Researcher: The target is the Mth938 domain-containing protein: MSSPEIASLSWGQMKVQGSTKTYKDCKVWPGGSRAWDWRETGTEHSPGVQPADVEEVVKKGVQTLVIGRGMSEALKVPPSTLEYLEKQGIDVRVLQTEQAVKEYNALVAQGVRVGGVFHSTC

The starting design is a 66-residue minibinder: SRRIVRRLERFQRRMQRQFQRIHQFGHRLLKRAGLMRELERFERDFDRAYDRFQEFIQGLIERFAQ

Folding the sequences together gives this model.
């Protein structure tokens, strides 16, 4: 299963290859994507992305995980989440979401099994 | 119908641009004022408001696309 490209990004809107949905927040992995619903884990901008938010993507088997932390970088990524990913042996890239999408798509083009979680608003 | 869906999508895009502008203004204002707790609350509450709008408009689009 190859990683889908992110087909478009604008403030508050994302489209992913192979999906008819428009996402505000999304998770992507080799072979799929879905809405990233912060209510499932209780995530807020601070303290930010939790291990539970990325666990689903990690379990799909990724080499690299890209985190888009918002168009204004309001979403934090605390050390506990970075430590979780390190222990899984996963290369992590934490970037402003426009840059995160560019990096993610470059990795897709290189054939890397890349996943991501992206926040397309604040 | 397809006509209604296209109008709803146009409305959604117009509203998305307004949400973006209001966010940028509020973010800049609160940050420049040094109101960091208020900025954090604004970011949270504004994002939730956008969530509600998106859920609403996407539901309408799906309804009329059937």
């Amino acid at each position: 299963m190859s990683s889908p490209e992110i087909a478009s990004l604008s403030w508050g809107q994302m489209k992913v290859q192979g999906s008819t949905k428009t996402y505000k927040d999304c998770k992507v992995w080799p072979g799929g994507s879905r809405a990233w619903d912060w209510r499932e884990t209780g995530t807020e901008h601070s303290p930010g992305v939790q291990p539970a938010d990325v666990e689903e993507v990690v379990k799909k088997g990724v080499q690299t995980l890209v985190i888009g932390r918002g168009m204004s970088e309001a979403l934090k990524v605390p050390p506990s989440t970075l430590e979780y990913l390190e222990k899984q042996g996963i290369d992590v890239r934490v970037l402003q979401t426009e840059q995160a999408v560019k990096e993610y798509n470059a990795l897709v083009a290189q054939g890397v099994r890349v996943g991501g979680v992206f926040h397309s608003t604040c | 119908s397809r006509r209604i869906v296209r109008r709803l999508e146009r409305f959604q895009r117009r509203m998305q641009r307004q949400f973006q502008r209001i966010h940028q203004f509020g973010h800049r204002l609160l940050k420049r004022a040094g109101l960091m707790r208020e900025l954090e609350r604004f970011e949270r509450d504004f994002d939730r408001a956008y969530d509600r709008f998106q859920e609403f408009i996407q539901g309408l689009i799906e309804r009329f696309a059937q």

How does it sit?

Modeller: The structures and binding effects, however plausible, are computed rather than measured. The binder's first helix lays Gln16, Phe19, Gln20 and His23 against target Trp11, a loop residue. From the second helix, Phe46 and Tyr50 join them, while Asp47 and Asp51 pair with target Lys24, Arg48 with target Glu44, and Glu55 with target Arg39.

Researcher: How would you categorise binder glutamate 55 to aspartate, at that Arg39 salt bridge?

Modeller: Affinity-neutral, by prediction. The shorter acid still reaches Arg39, which probably explains the tolerance.

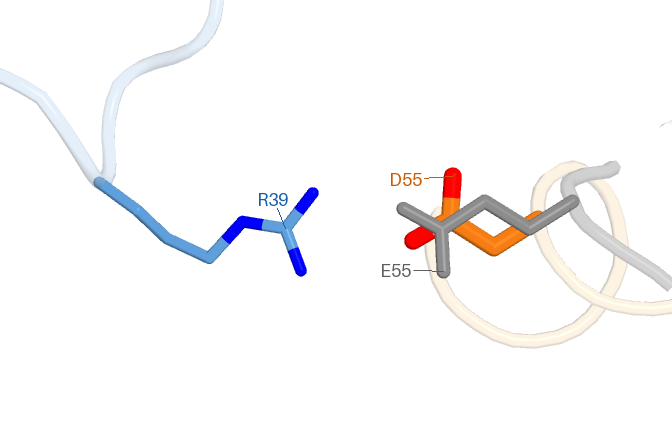
Glutamate 55 to aspartate beside target Arg39, with the old side chain gray, the new one orange and target residues blue. Throughout, dashed lines are the polar contacts of just the one model drawn; only those that persist from model to model count as bonds in the text.

Researcher: Suppose that mutation accompanies glutamine 16 to tyrosine. The glutamine hydrogen-bonds to target Trp11's backbone and rests against target Gln13. Is binding more or less avid?

Modeller: Less avid, the predictions suggest. Tyr16 keeps only Gln13, binder Phe19 leaves Trp11, and Asp55 loses its bridge. Since Asp55 alone is neutral, the bulky ring is the likelier cause.

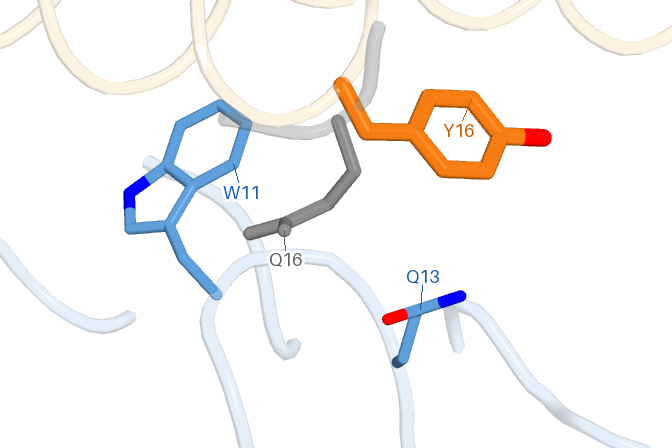
Glutamine 16 to tyrosine, with target Trp11 and Gln13.

Researcher: Would pairing glutamate 55 to aspartate with arginine 3 to glutamate, off the interface in the first helix, improve on the running best?

Modeller: No, it is a predicted lateral change. Asp55 holds target Arg39, and Glu3 makes no lasting contact, so its reversed charge probably matters little.

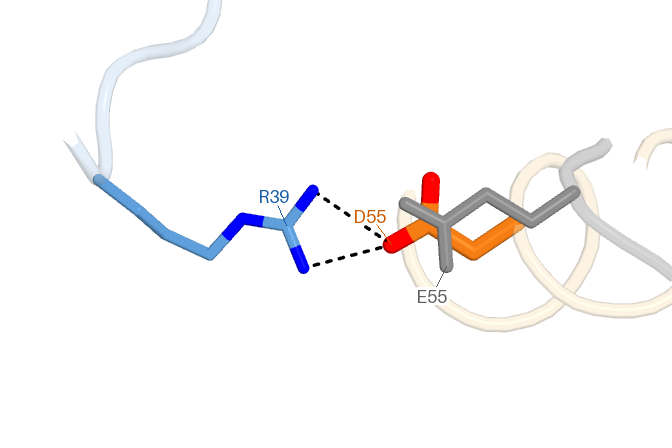
Glutamate 55 to aspartate, with target Arg39.

Researcher: Where does phenylalanine 46 to glutamate fall? That ring lies against target Trp11.

Modeller: It is computed to be affinity-neutral. Glu46 has no stable partner, but the other binder residues around Trp11 may suffice.

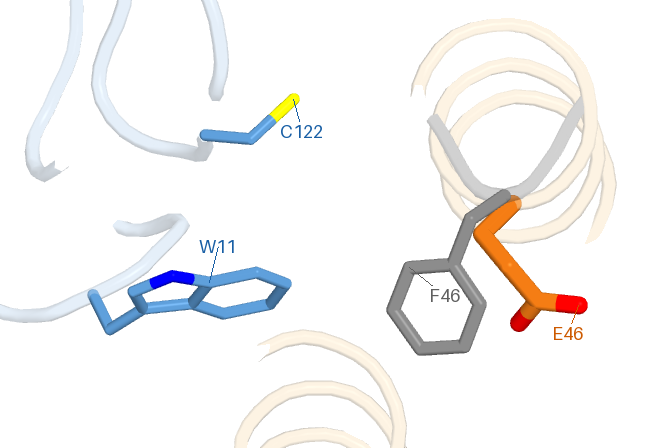
Phenylalanine 46 to glutamate, with target Trp11 and Cys122.

Researcher: Binder Glu43, in the second helix, touches target Ala74 and Cys122. Does glutamate 43 to serine tighten or loosen binding?

Modeller: Apparently neither; predicted binding is unchanged. Serine keeps Cys122 and gives up Ala74, suggesting that contact contributes little.

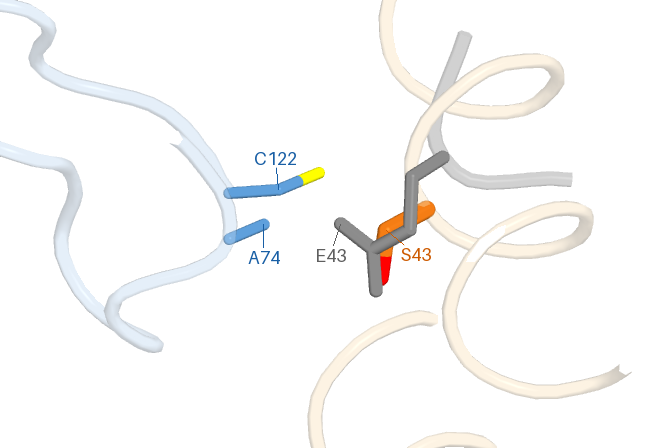
Glutamate 43 to serine, with target Ala74 and Cys122.

Researcher: Is a candidate with aspartate 47 to threonine and glutamate 55 to valine an improvement? Both acids form salt bridges, and Asp47 also touches target His45 and hydrogen-bonds to target Thr121.

Modeller: No, a large predicted setback. Thr47 only grazes the target, Val55 disengages, and binder Gln16 loses its backbone hydrogen bond. Removing acids that face target Lys24 and Arg39 plausibly hurts, though the two effects cannot be separated.

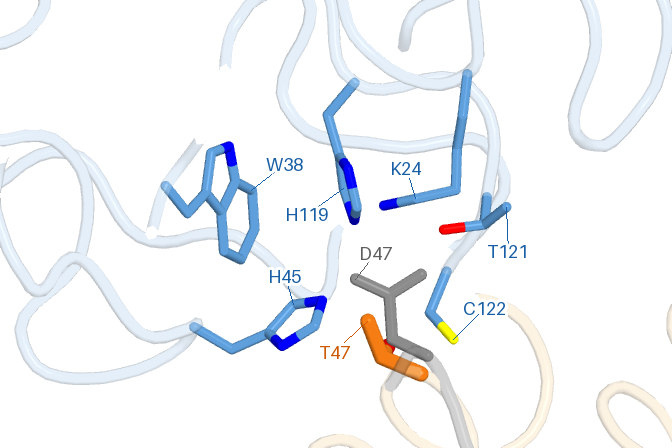
Aspartate 47 to threonine, with target residues including Lys24, His45 and Thr121.

Researcher: Categorise glutamine 16 to serine with glutamate 40 to aspartate. Gln16 contacts target Trp11 and Gln13, while Glu40, in the second helix, hydrogen-bonds to target Ser46.

Modeller: Affinity-enhancing in the predictions, and this becomes the running best. Both shorter residues merely brush their old partners, while binder Gln12 settles against Gln13. A small residue at 16 may let the helix seat better, but this pair alone cannot assign credit.

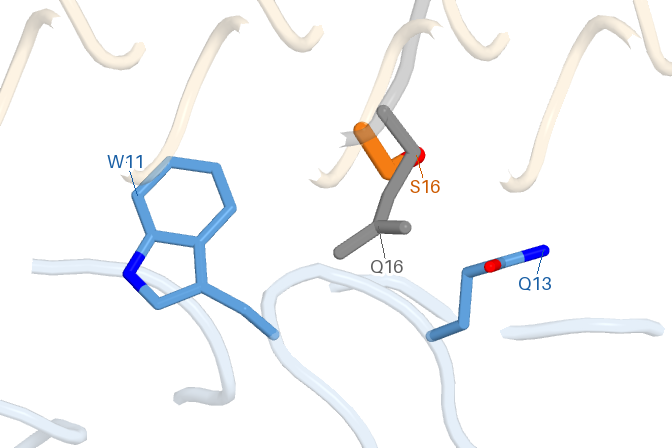
Glutamine 16 to serine, with target Trp11 and Gln13.

Researcher: From there, take serine 16 to phenylalanine and arginine 48 to asparagine. The serine skims target Trp11 and Gln13, and the arginine pairs with target Glu44. More avid or less?

Modeller: Much less, as modelled. Phe16 meets Gln13, but binder Gln12 loses Gln13, binder Phe19 loses Trp11, and the Glu44 bridge disappears. Crowding at 16 would echo the tyrosine result, although the missing bridge may also matter.

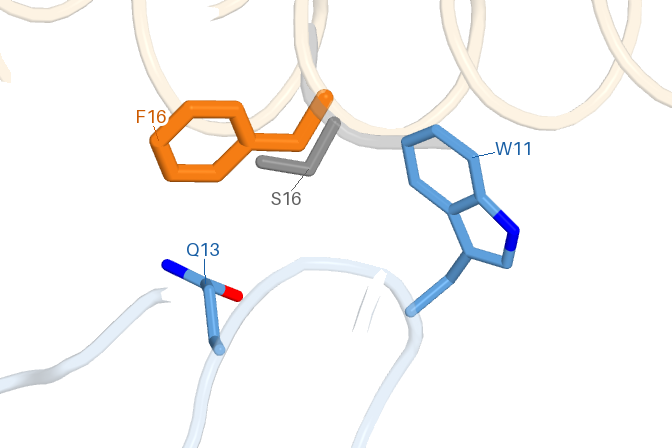
Serine 16 to phenylalanine, with target Trp11 and Gln13.

Researcher: Would glutamine 12 to phenylalanine beat the running best? This first-helix glutamine hydrogen-bonds to target Gln13.

Modeller: No, the prediction is a sideways move. The ring lies against Gln13, perhaps making up for the hydrogen bond through packing.

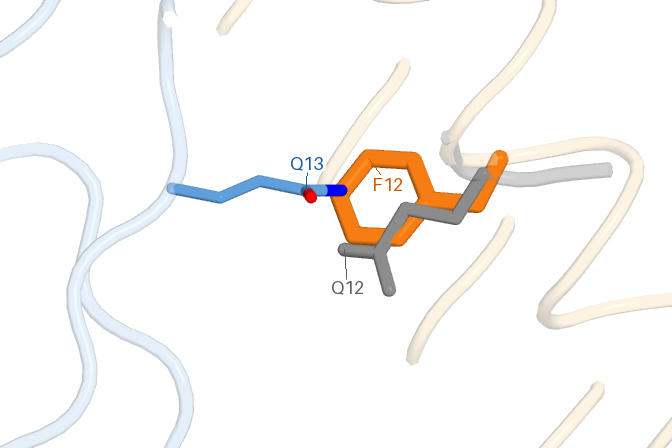
Glutamine 12 to phenylalanine, with target Gln13.

Researcher: How does arginine 44 to lysine classify? From the second helix, the arginine scarcely reaches target Glu44 and His45.

Modeller: Its expected effect on affinity is neutral. Lysine forms a salt bridge with Glu44, but competition from water may leave little net benefit.

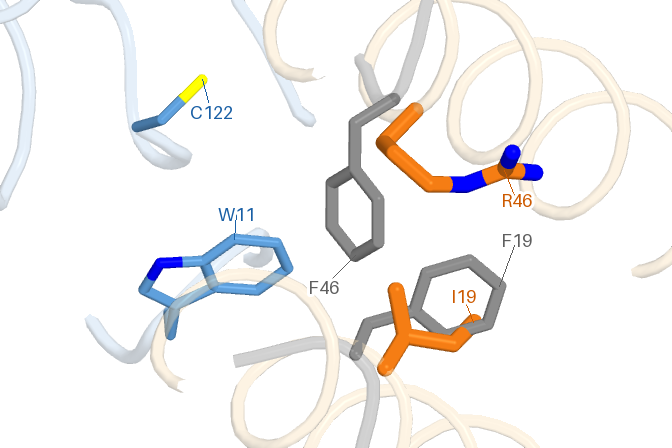
Arginine 44 to lysine, with target Glu44 and His45.

Researcher: Binder Gln54, also in the second helix, now lightly touches target Gly12, Thr22, Tyr23 and Lys24. After glutamine 54 to phenylalanine, is binding stronger or weaker?

Modeller: Stronger, by prediction, so Phe54 joins Ser16 and Asp40 in the running best. Its ring lies across Thr22, Tyr23 and Lys24, probably covering that loop better than a flexible amide does.

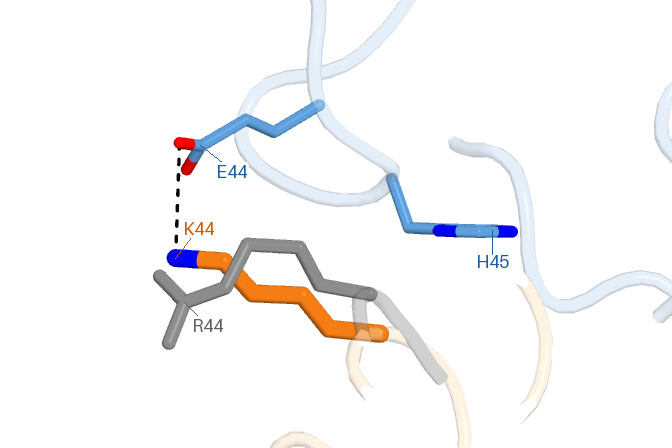
Glutamine 54 to phenylalanine, with target residues including Thr22, Tyr23 and Lys24.

Researcher: Would aspartate 51 to tryptophan with phenylalanine 54 to threonine be a step forward? Asp51 pairs with target Lys24, on the loop Phe54 covers.

Modeller: No, predicted binding stays level. Thr54 hardly reaches Lys24, while Trp51 spreads over target Lys24, Asp37, Trp38 and Arg39. Packing gained at one position may offset packing lost at the other.

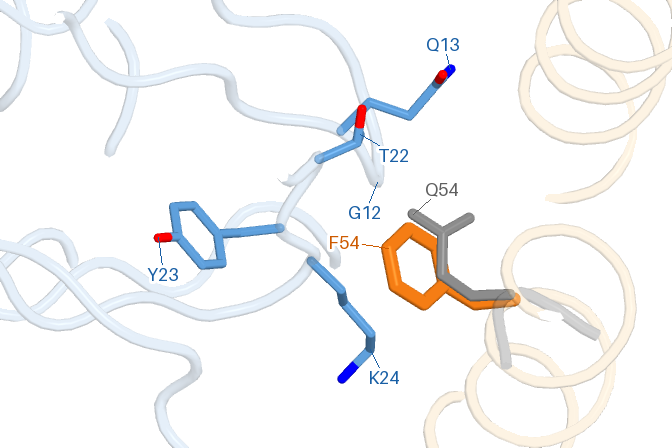
Aspartate 51 to tryptophan and phenylalanine 54 to threonine, with target residues including Lys24, Trp38 and Arg39.

Researcher: Which category fits phenylalanine 19 to leucine with aspartate 51 to tyrosine? The old residues contact target Trp11 and Lys24, respectively.

Modeller: Affinity-neutral, as computed. Leu19 only skims Trp11, while Tyr51 rests against Lys24 and hydrogen-bonds to target Arg39. Both mutations may be harmless, or their effects may cancel.

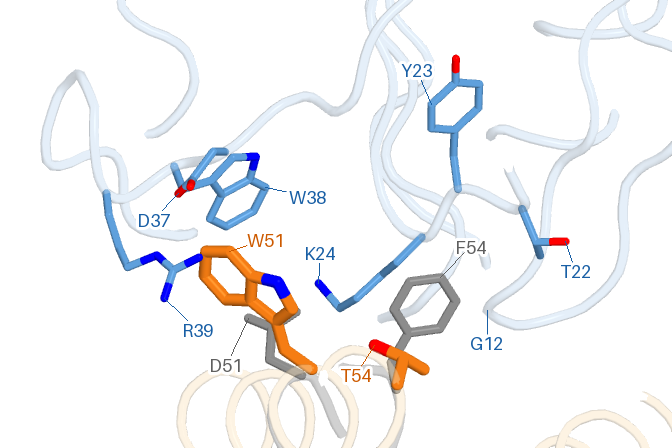
Aspartate 51 to tyrosine, with target Lys24, Asp37 and Arg39.

Researcher: Binder Asp40 makes glancing contact with target Ser46 and Lys76. Does reverting aspartate 40 to glutamate make binding more or less avid?

Modeller: Neither, in the predictions, despite a new salt bridge to Lys76. That points to Ser16 as the likelier source of the earlier paired gain.

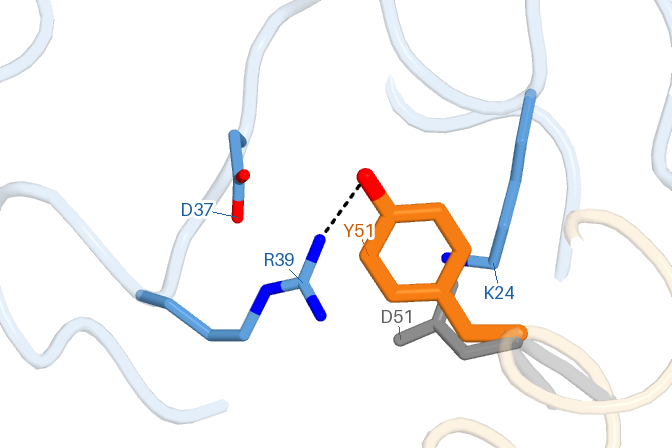
Aspartate 40 to glutamate, with target Ser46 and Lys76.

Researcher: Would phenylalanine 54 to tyrosine, over target Thr22, Tyr23 and Lys24, improve the running best?

Modeller: No, it is modelled as an even trade. Tyr54 stays against Tyr23 and Lys24 and hydrogen-bonds to the loop's backbone, while binder Asp47 loses its Lys24 bridge. The shared aromatic ring may be what counts.

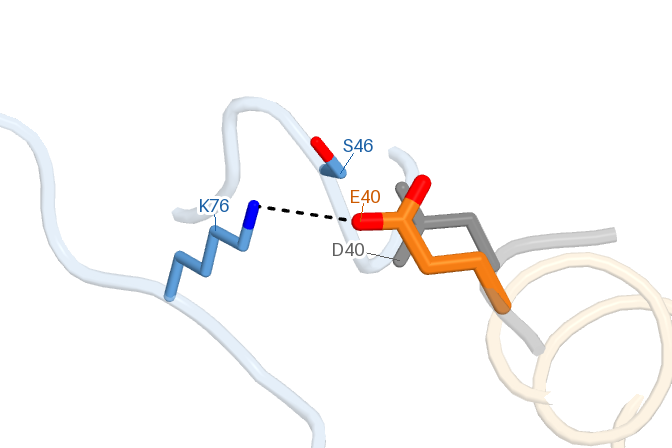
Phenylalanine 54 to tyrosine, with target Gly12, Thr22, Tyr23 and Lys24.

Researcher: Classify serine 16 to aspartate with aspartate 40 to leucine. Ser16 brushes target Trp11 and Gln13, and Asp40 brushes target Ser46 and Lys76.

Modeller: Predicted affinity-neutral. Asp16 hydrogen-bonds to Gln13 and Leu40 leans on Ser46, while binder His23 loses Trp11. Aspartate is still compact, which fits the apparent preference at 16.

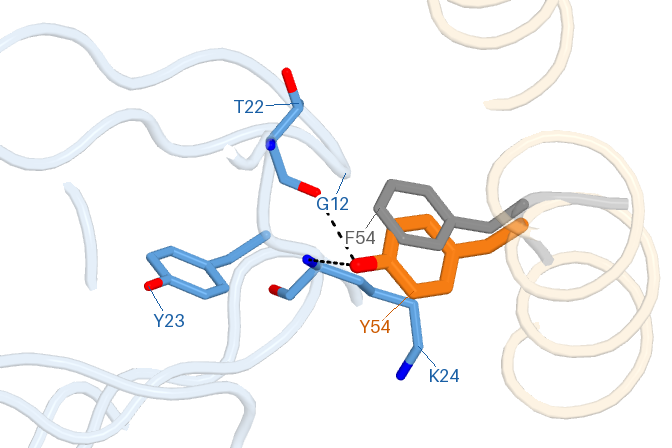
Serine 16 to aspartate, with target Trp11, Gly12 and Gln13.

Researcher: Does phenylalanine 54 to valine, where the ring covers target Thr22 through Lys24, bind more or less avidly?

Modeller: Less avidly, according to the prediction. Valine makes no sustained contact and is probably too short to reach the loop. Similarly short threonine comes with Trp51 in its candidate, which may explain why that one holds level.

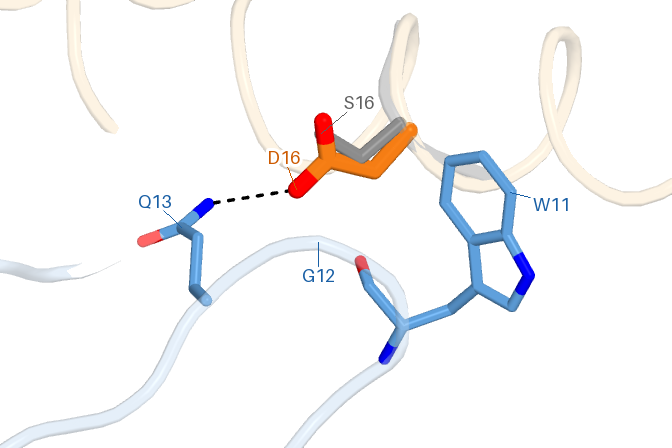
Phenylalanine 54 to valine, with target Gly12, Thr22, Tyr23 and Lys24.

Researcher: Which design is best overall?

Modeller: The one carrying Ser16, Asp40 and Phe54, which has a confidently modelled interface and is predicted to bind far better than the start: SRRIVRRLERFQRRMSRQFQRIHQFGHRLLKRAGLMRELDRFERDFDRAYDRFFEFIQGLIERFAQ

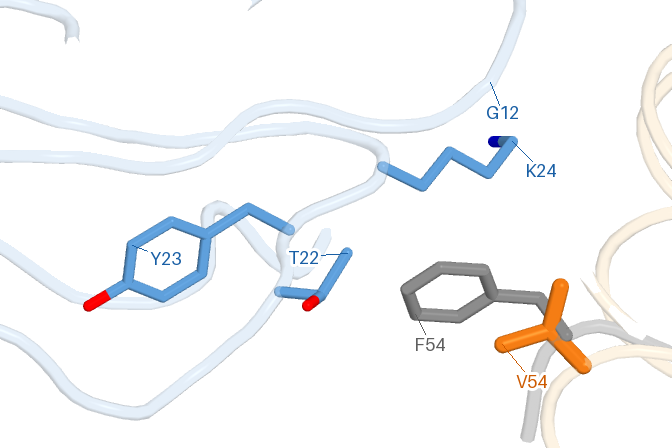

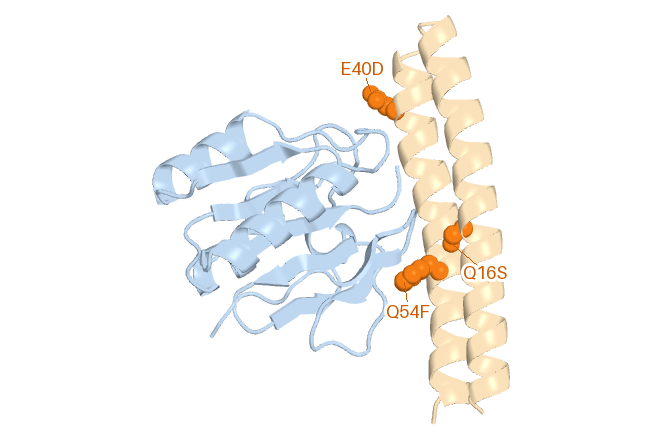

The whole final complex, with the target pale blue, the binder pale orange and side chains that differ from the start as orange spheres.

Researcher: What does this target want from a binder?

Modeller: The predictions favor surrounding target Trp11 with binder Phe19, Gln20, His23 and Tyr50, though only Phe19 among these is varied. They favor a compact residue at binder position 16 and an aromatic ring at 54. Binder acids at 47, 51 and 55 complement target Lys24 and Arg39, and binder Arg48 complements target Glu44. Binder positions 12, 40, 43 and 44 look tolerant, and 51 accepts aromatics in the combinations tried.

They disfavor large rings at 16, valine at 54, and removing the acids at 47 and 55 together. An extra salt bridge alone does not reliably improve predicted binding.